User: The target is a META domain-containing protein from Pseudomonadota.

Target sequence: MQLLSASRGKEKLSEKPAAQVPDSPLRVTYWKLTRQGDAPVSVAERQREPHVILATSEARLSGNGGCNSLMGGYEADGDQLRFKGLAGTMMACAQGMAQETQFLQALETVRRDRLAGRQLDLLGADNAVVARFEAVALR

Starting minibinder: NARERRLRFFELWEKLEEAIFAGDERAYHRYREEFRKFVEENDNEEYRRYFNFILELYEAQRRRRQ

Predicted structure:
């Protein structure tokens, strides 16, 4: 399991592609948010880790921003990826509201994805990494 | 009412998602049956899409355990 221990910020998507390690599939993988722009991710007590999962056949996503559930659609073609119609629950959170708001805003700006082993980077229009995820091992 | 249905949908979804990634077969089969009934009772295209989503998600994770 890779932990997000490096805070290198604006590093290239495949700065170090994992030799001989196959990429996790973009779809039907539990993608745990590990970095949001340059910011680390924290999980408040009694909240879920922020994450997304993309469907194969229905072009739908599910996820959670820490406090609130998330659903919506996506469009993908090659490495191009765009989220559409994001919606979810709207509970007020005692902690993590700013992080959740930033997460949802970041998802709206995504234009491309990049897979490297168990890492997923989501990129904005300027190719900056707006969110970084790690595939969670089963069990 | 519509608000209660929406909250129930998200509750069932999160229980199923957690069961699938935890490998909890008993919880998955229980909540999938509850979700199936919820979808049948509510005749909603998006609910049907998410029911299909949970089925493919479960099958993908089961195969990955092989």
């Amino acid at each position: 399991m890779q932990l997000l221990s490096a805070s290198r910020g604006k590093e290239k998507l495949s700065e170090k592609p994992a030799a001989q390690v196959p990429d996790s599939p973009l779809r039907v993988t539990y993608w745990k948010l590990t970095r949001q722009g340059d910011a680390p991710v924290s999980v408040a007590e009694r909240q879920r880790e922020p994450h997304v999962i993309l469907a194969t056949s229905e072009a739908r996503l599910s996820g959670n921003g820490g406090c609130n559930s998330l659903m919506g659609g996506y469009e993908a073609d090659g490495d191009q990826l765009r989220f559409k119609g994001l919606a979810g629950t709207m509970m007020a959170c005692a902690q993590g509201m700013a992080q959740e708001t930033q997460f949802l805003q970041a998802l709206e700006t995504v234009r491309r994805d990049r897979l490297a082993g168990r890492q997923l980077d989501l990129l904005g229009a300027d190719n900056a990494v707006v969110a970084r995820f790690e595939a969670v091992a089963l069990r | 009412n519509a608000r209660e249905r929406r909250l129930r949908f998200f509750e069932l979804w999160e229980k199923l998602e957690e069961a699938i990634f935890a490998g909890d077969e008993r919880a998955y089969h229980r909540y999938r049956e509850e979700f199936r009934k919820f979808v049948e009772e509510n005749d909603n295209e998006e609910y049907r899409r998410y029911f299909n989503f949970i089925l493919e998600l479960y099958e993908a994770q089961r195969r990955r355990r092989q």

Advisor: All structures and binding outcomes here are predictions, with no affinity measurements behind them.

User: The first step is Trp13Ser/Glu56Trp. The binder's Trp13 rests on target Ser62, while its Glu56 touches target Ala55 and hydrogen-bonds to Thr56 and Ser57. Is binding better, or not?

Advisor: Not. It's predicted to be far worse, with no reliable bound arrangement. Losing a large ring and crowding a polar site could each contribute.

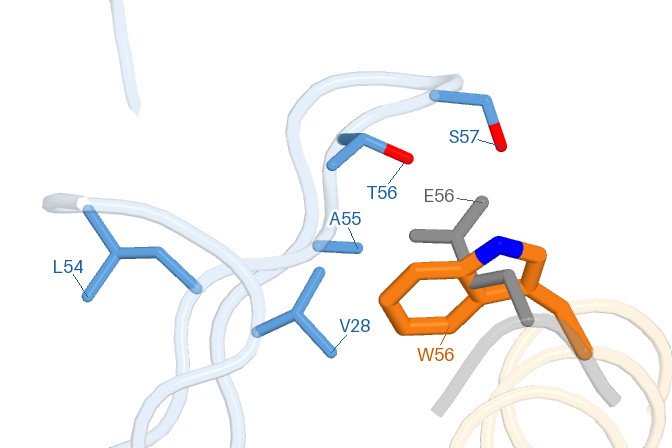
Glu56Trp near target Ala55, Thr56 and Ser57, with the old side chain gray, the new one orange and target residues blue. Here and below, any dashes link polar atoms that lie close in one sampled model; the description keeps to bonds found in a majority of the models.

User: Is the starting binder improved by Glu14Tyr/Tyr50Gln? Glu14 hydrogen-bonds to target Asn64 and Ser69. Tyr50 lies against target Arg60 and Met71 and bonds to the backbone of Leu61 and Gly72.

Advisor: It appears not; predicted binding worsens sharply, and the binder's placement is uncertain. Disturbing two hydrogen-bonding sites at once may be too much.

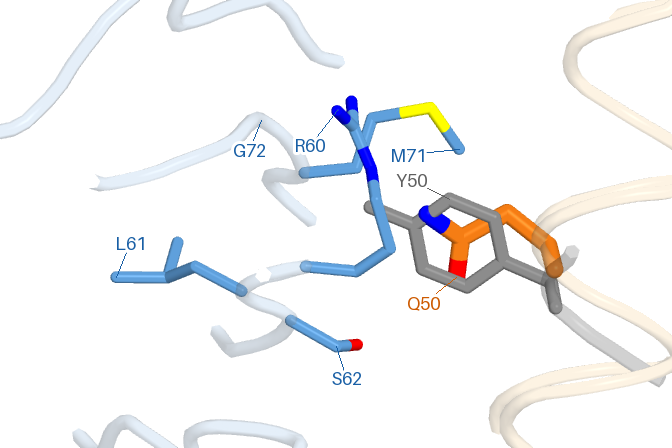
Tyr50Gln near target Arg60, Leu61, Met71 and Gly72.

User: Leu57 contacts target Val28 and Ile53, and Arg65 contacts target Leu138. Which direction does binding move with Leu57Ile/Arg65Tyr?

Advisor: Upward, in the prediction, making this the best design so far. Ile57 keeps only target Ile53, but Tyr65 covers target Ala137 and Leu138. A ring plausibly suits that nonpolar patch, though the two changes share the result.

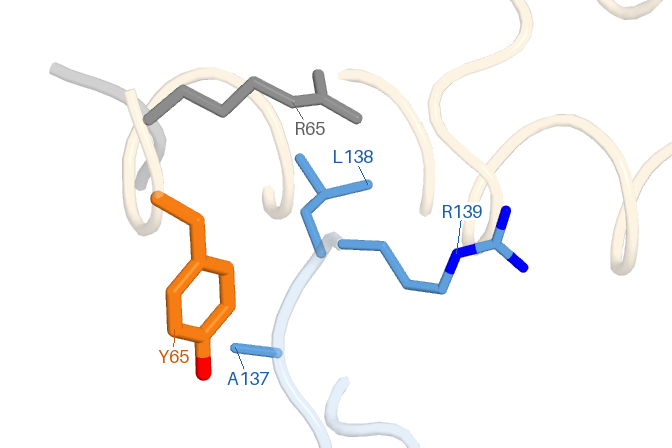
Arg65Tyr near target Ala137, Leu138 and Arg139.

User: Building on that, is binding better after Gly23Leu/Arg64Glu? Gly23 grazes target Leu138. Arg64 touches target Pro25 and hydrogen-bonds to Thr29 and the backbone of Arg27 and Val28.

Advisor: No, it's predicted to be much worse. Leu23 reaches target Arg139, but Glu64 makes no lasting contact, and binder Gln61 loses its bond to target Val28. Glutamate cannot donate hydrogen bonds as arginine does, which probably loosens the hold on this loop.

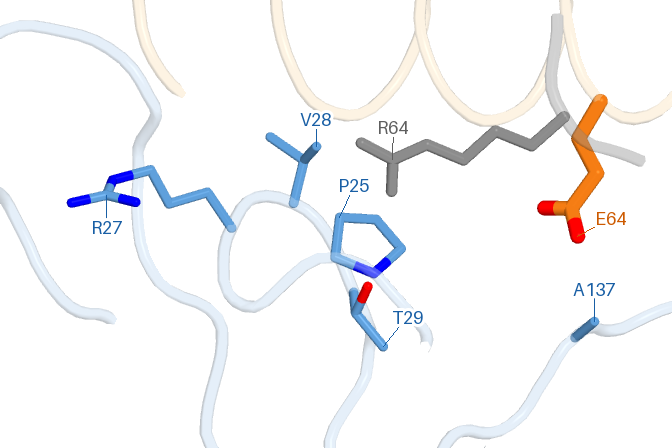
Arg64Glu near target Pro25, Arg27, Val28 and Thr29.

User: Does Arg49Tyr/Tyr50Phe improve the best design so far? Arg49 forms a salt bridge with target Glu58 and touches Arg60. Tyr50 bonds to the target backbone beside Arg60 and Met71.

Advisor: It appears not; modelled binding drops steeply. Tyr49 bonds to the backbone of target Ser57, but the salt bridge is gone, and Phe50 retains only target Met71. Without a hydroxyl it cannot make the backbone bonds, a likely part of the cost.

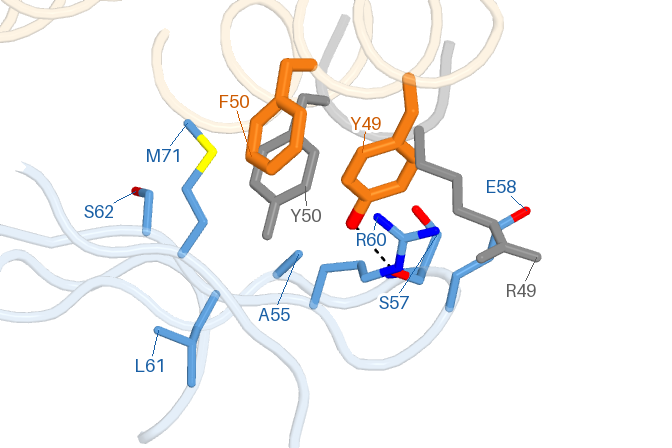
Arg49Tyr/Tyr50Phe near target Ser57, Glu58, Arg60 and Met71.

User: Which way does binding move with Phe21Met/Leu55Lys? Phe21 sits against target Tyr30 and Ile53, while Leu55 has no regular contact.

Advisor: Upward, by prediction, so both changes carry forward. Met21 contacts target Tyr30, Val136 and Leu138, and its backbone hydrogen-bonds to that of Arg139. A flexible chain may settle here better than a ring. Lys55 stays off the target, although an indirect contribution is possible.

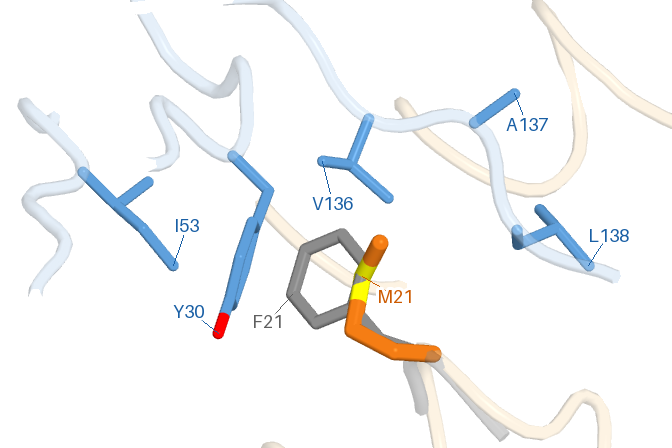
Phe21Met near target Tyr30, Ile53, Val136 and Leu138.

User: Glu46 forms a salt bridge with target Arg60. Phe53 nestles among target Ile53, Leu54, Ala55, Arg60, Leu61 and Ser62. Is binding better after Glu46Leu/Phe53Trp?

Advisor: No, the prediction is far worse. Leu46 loses contact, and Trp53 shifts to target Ser57, Glu58 and Arg60. The larger ring seems not to fit phenylalanine's site, and the missing salt bridge may add to the loss.

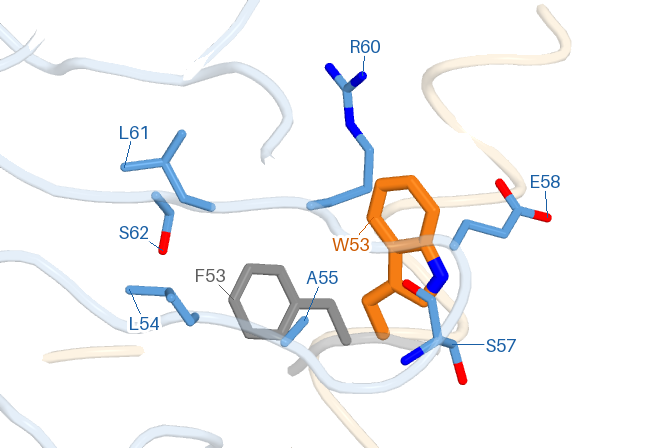
Phe53Trp near target Ala55, Ser57, Glu58 and Arg60.

User: Is the binder improved by Trp13Tyr/Glu46Gln? Trp13 leans on target Ser62, and Glu46 pairs with target Arg60.

Advisor: It appears not; predicted binding worsens. Tyr13 hydrogen-bonds to target Ser62 and reaches Met71, but neutral Gln46 only brushes target Arg60, and binder Arg49 and Tyr50 stop packing against it. The charge pair may help organize this area.

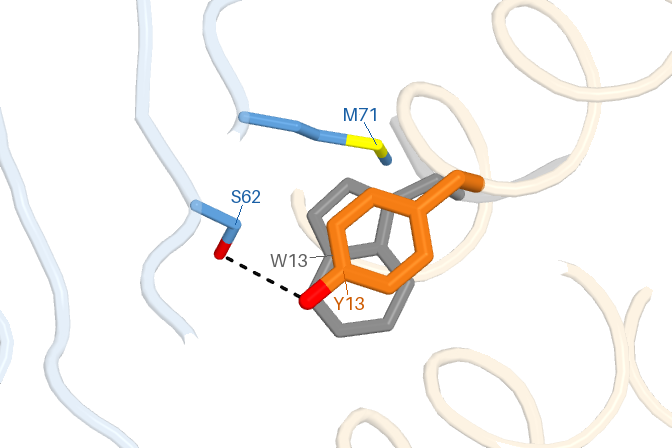
Trp13Tyr near target Ser62 and Met71.

User: Arg49 pairs with target Glu58 but lies near the like-charged Arg60, and Tyr50 bonds to target Leu61 and Gly72. Where does Arg49Asp/Tyr50His take binding?

Advisor: Downward, as computed. Asp49 pairs with target Arg60, but now sits near the like-charged Glu58, and binder Glu46 loses its salt bridge. His50 keeps packing on target Arg60 and Met71 without the backbone bonds. The charge conflict seems merely relocated, while an anchor is lost.

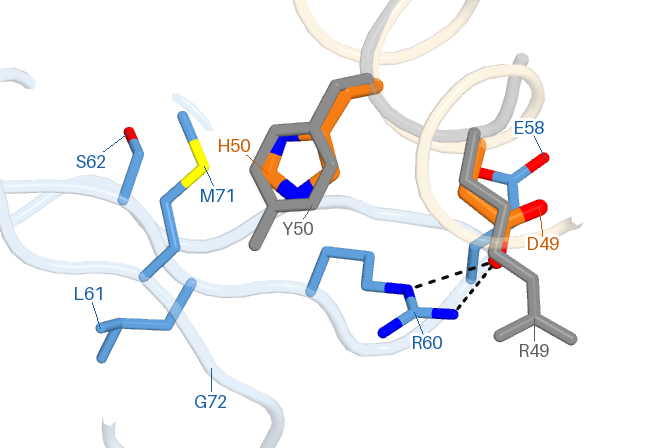
Arg49Asp/Tyr50His near target Glu58, Arg60 and Met71.

User: Is binding better after Glu18Met/Tyr65Glu, or not? Glu18 just brushes target Arg48, and Tyr65 covers target Ala137 and Leu138.

Advisor: Not. It's expected to be much worse. Met18 lies against target Arg48, but Glu65 holds only target Leu138, and binder Gln61 and Arg64 lose bonds to the target backbone. An acid probably suits this nonpolar patch poorly.

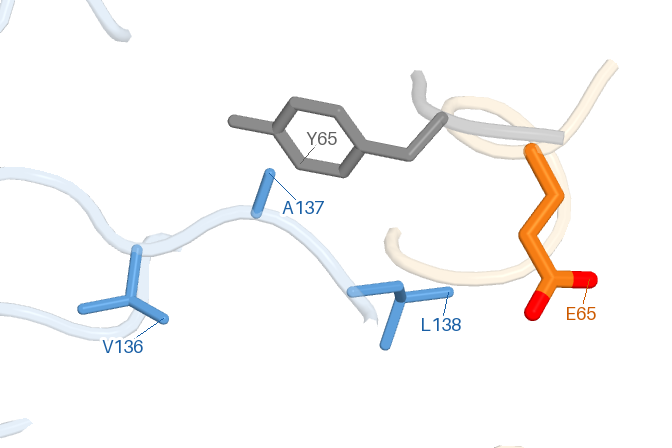
Tyr65Glu near target Val136, Ala137 and Leu138.

User: Does Met21Lys/Phe53Trp improve things? Met21 touches target Tyr30, Val136 and Leu138, and Phe53 sits between target Ile53 and Arg60.

Advisor: It appears not; predicted binding falls a long way, with no dependable complex. Lysine brings charge to a hydrophobic site, and tryptophan again adds bulk, so either could be responsible.

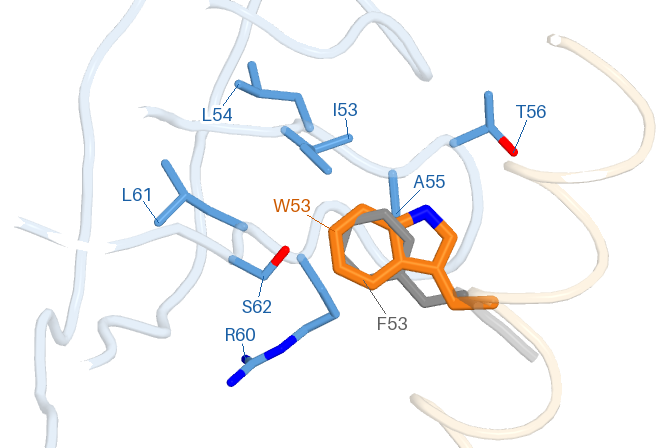
Phe53Trp near target Ile53, Ala55, Arg60 and Ser62.

User: Phe10 spans target Ser69, Met71, Gly88 and Thr89, while Tyr50 packs near target Met71 and bonds to the backbone. Which direction does binding move with Phe10Leu/Tyr50Phe?

Advisor: Steeply downward, in the model. Both new residues touch only target Met71, and binder Glu14 loses its bond to target Asn64. Reduced coverage and the absent hydroxyl probably both matter.

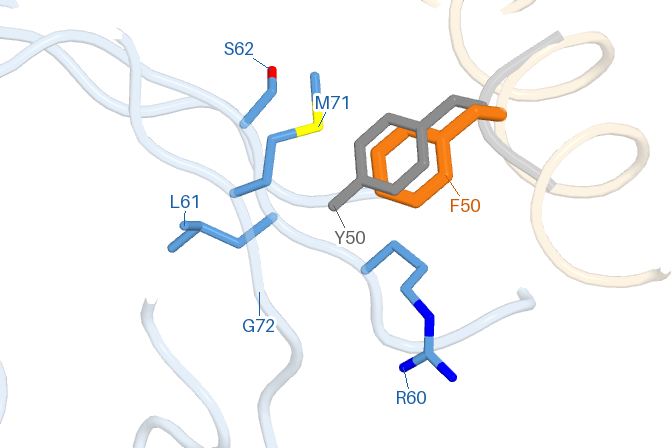
Tyr50Phe near target Arg60, Leu61, Met71 and Gly72.

User: Is binding better after Met21Ile/Arg62His? Met21 contacts target Tyr30, Val136, Leu138 and Arg139, while Arg62 skims target Leu138.

Advisor: No, it's predicted to be far worse. Ile21 keeps target Tyr30 and Leu138 but loses Val136 and the Arg139 backbone bond. His62 makes no stable contact, and binder Gln61 lets go of target Val28. Branched isoleucine may lack methionine's reach, so hydrophobicity alone seems insufficient.

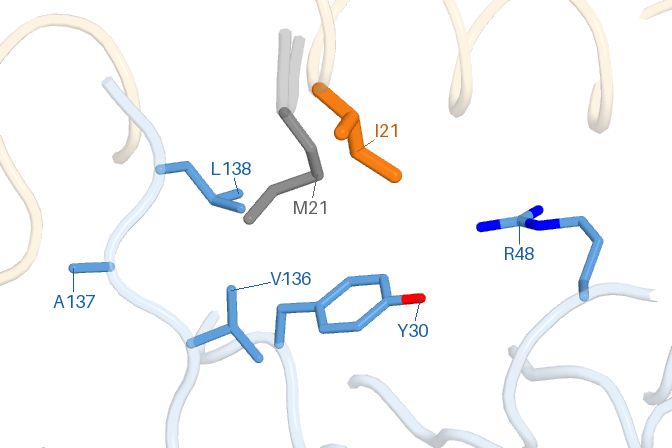
Met21Ile near target Tyr30, Val136 and Leu138.

User: Is the design improved by Phe10Leu/Gln61Trp? Phe10 covers target Ser69, Met71, Gly88 and Thr89, and Gln61 bonds to target Val28's backbone.

Advisor: It appears not; computed binding worsens greatly. Trp61 keeps that bond and adds target Tyr30, Ile53 and Leu138. Leu10 loses target Gly88, as does binder Arg6. The smaller residue may loosen that end, but the contacts don't fully explain so large a drop.

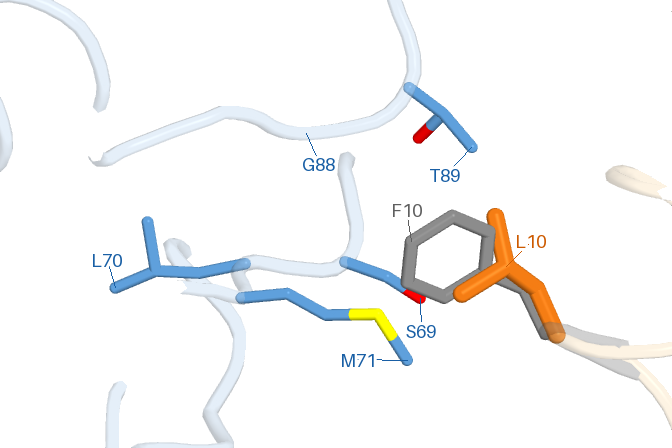
Phe10Leu near target Ser69, Met71, Gly88 and Thr89.

User: Glu18 grazes target Arg48, and Ile57 touches target Ile53. Which way does binding go with Glu18Gln/Ile57Leu?

Advisor: Upward, as predicted, giving a new best design so far. Gln18 packs against target Arg48, and the restored Leu57 regains target Val28 alongside Ile53. The closer fit seems to outweigh binder Arg49's lost salt bridge. It also hints that the earlier gain owed more to Tyr65 than to Ile57.

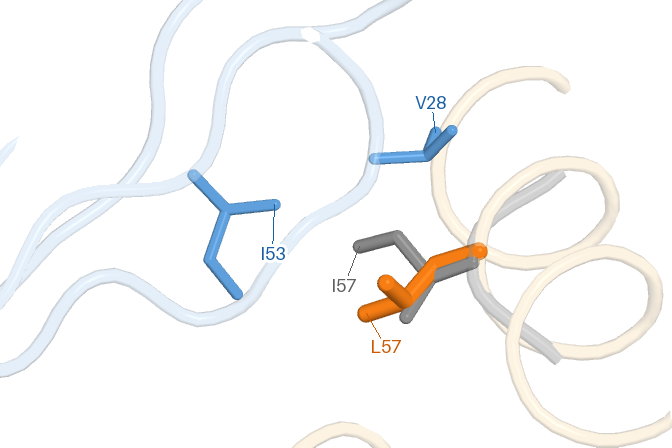
Ile57Leu near target Val28 and Ile53.

User: From there, is binding better after Glu46Tyr/Arg64His? Glu46 pairs with target Arg60, and Arg64 grips target Pro25, Arg27, Val28 and Thr29.

Advisor: No, the prediction is worse. Tyr46 only skims target Arg60 and Met71, and His64 loses its hold on the loop. Tyrosine lacks the charge for a salt bridge, and histidine is probably too short to replace arginine.

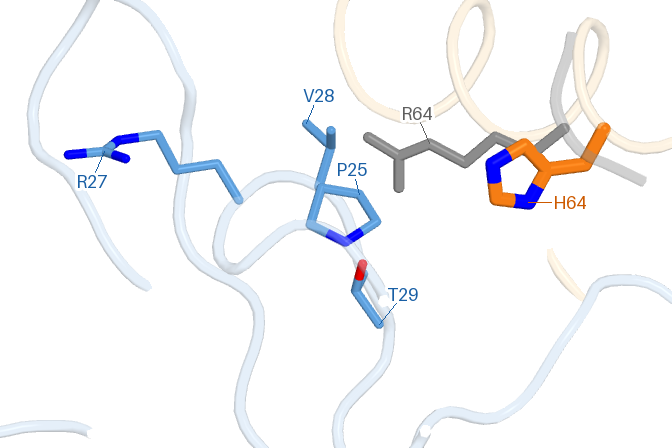
Arg64His near target Pro25, Arg27, Val28 and Thr29.

User: Does Ala22Glu/Glu56Ala improve the binder? Ala22 brushes target Arg139, and Glu56 hydrogen-bonds to target Thr56 and Ser57.

Advisor: It appears not; modelled binding weakens. Glu22 makes only glancing contact with target Leu138 and Arg139, and Ala56 with Val28 and Thr56. Binder Arg49 regains its salt bridge, apparently too little to offset the lost hydrogen bonds.

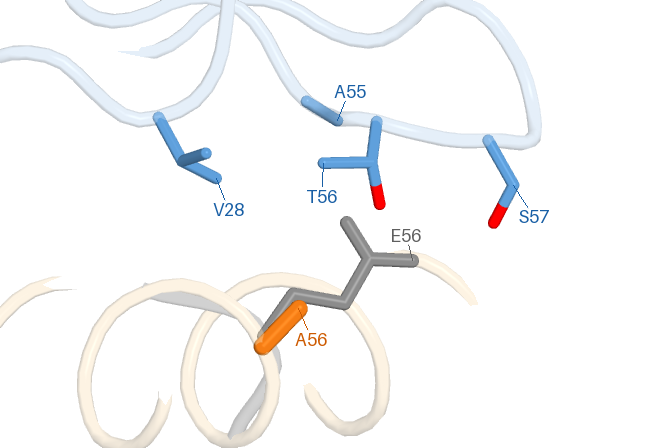
Glu56Ala near target Val28, Thr56 and Ser57.

User: Leu7 grazes target Thr89, while Met21 contacts target Tyr30 and Val136 and bonds to Arg139. Which direction does binding move with Leu7His/Met21Tyr?

Advisor: Far downward, by prediction. His7 has no lasting contact. Tyr21 touches target Tyr30, Ile53 and Leu138, like the starting phenylalanine, and gives up Val136 and the backbone bond. Binder Arg64 also loses contacts, so the ring may displace the binder.

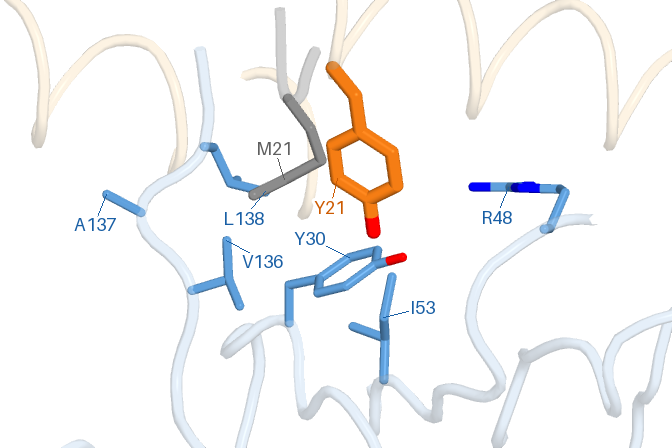
Met21Tyr near target Tyr30, Ile53, Val136 and Leu138.

User: Is binding better after Phe10Leu/Phe53Tyr, or not? Phe10 lies by target Met71 and Thr89, and Phe53 between target Ile53 and Arg60.

Advisor: Not. It's predicted to be much worse, and no trustworthy binding position emerges. Leucine covers less surface, and tyrosine's hydroxyl may crowd a snug site.

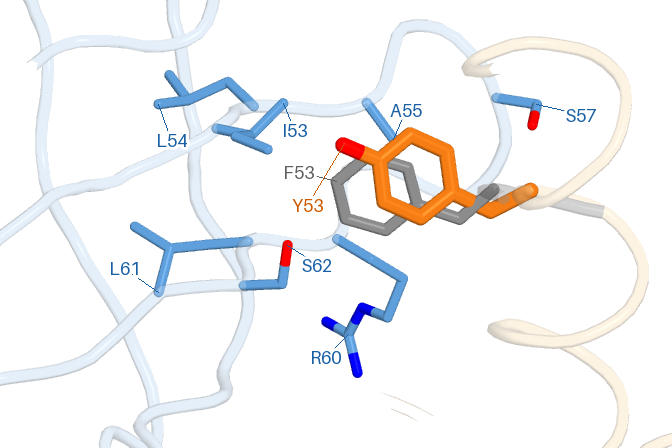
Phe53Tyr near target Ile53, Leu54, Arg60 and Ser62.

User: Which design is best overall, and what does this target want?

Advisor: The best carries Glu18Gln/Phe21Met/Leu55Lys/Arg65Tyr. It has a confidently modelled interface and is predicted to bind far better than the start.

Its sequence: NARERRLRFFELWEKLEQAIMAGDERAYHRYREEFRKFVEENDNEEYRRYFNFIKELYEAQRRRYQ

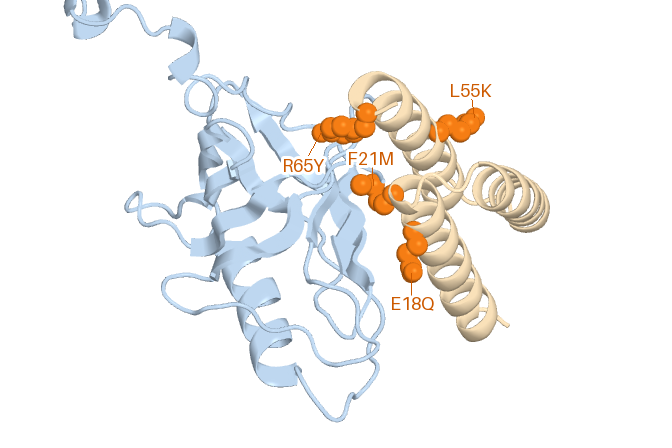
The final complex, with the target pale blue, the binder pale orange and side chains that differ from the start as orange spheres.

Changes came in pairs, so single-position lessons are inferences. The predictions favor an aromatic core on the binder's first and third helices: Phe10 over target Met71 and Thr89, Trp13 on target Ser62, Phe53 between target Ile53 and Arg60, and Tyr50 with its hydroxyl available to the target backbone.

Beside that core, they favor flexible Met21 against target Tyr30 and Val136, Leu57 across target Val28 and Ile53, and Tyr65 over target Ala137 and Leu138. The polar anchors are Glu46 for target Arg60, Glu56 for target Thr56 and Ser57, and a long hydrogen-bond donor, Arg64, for the target loop around Val28. Binder Glu14, Glu17 and Gln18 gather around target Arg48.

They disfavor shrinking binder position 10, enlarging 53, removing the hydroxyl at 50, neutralizing 46, shortening 64, or placing an acid at 65 or a charged, branched or aromatic residue at 21. New contacts seldom appear to repay the loss of an existing anchor.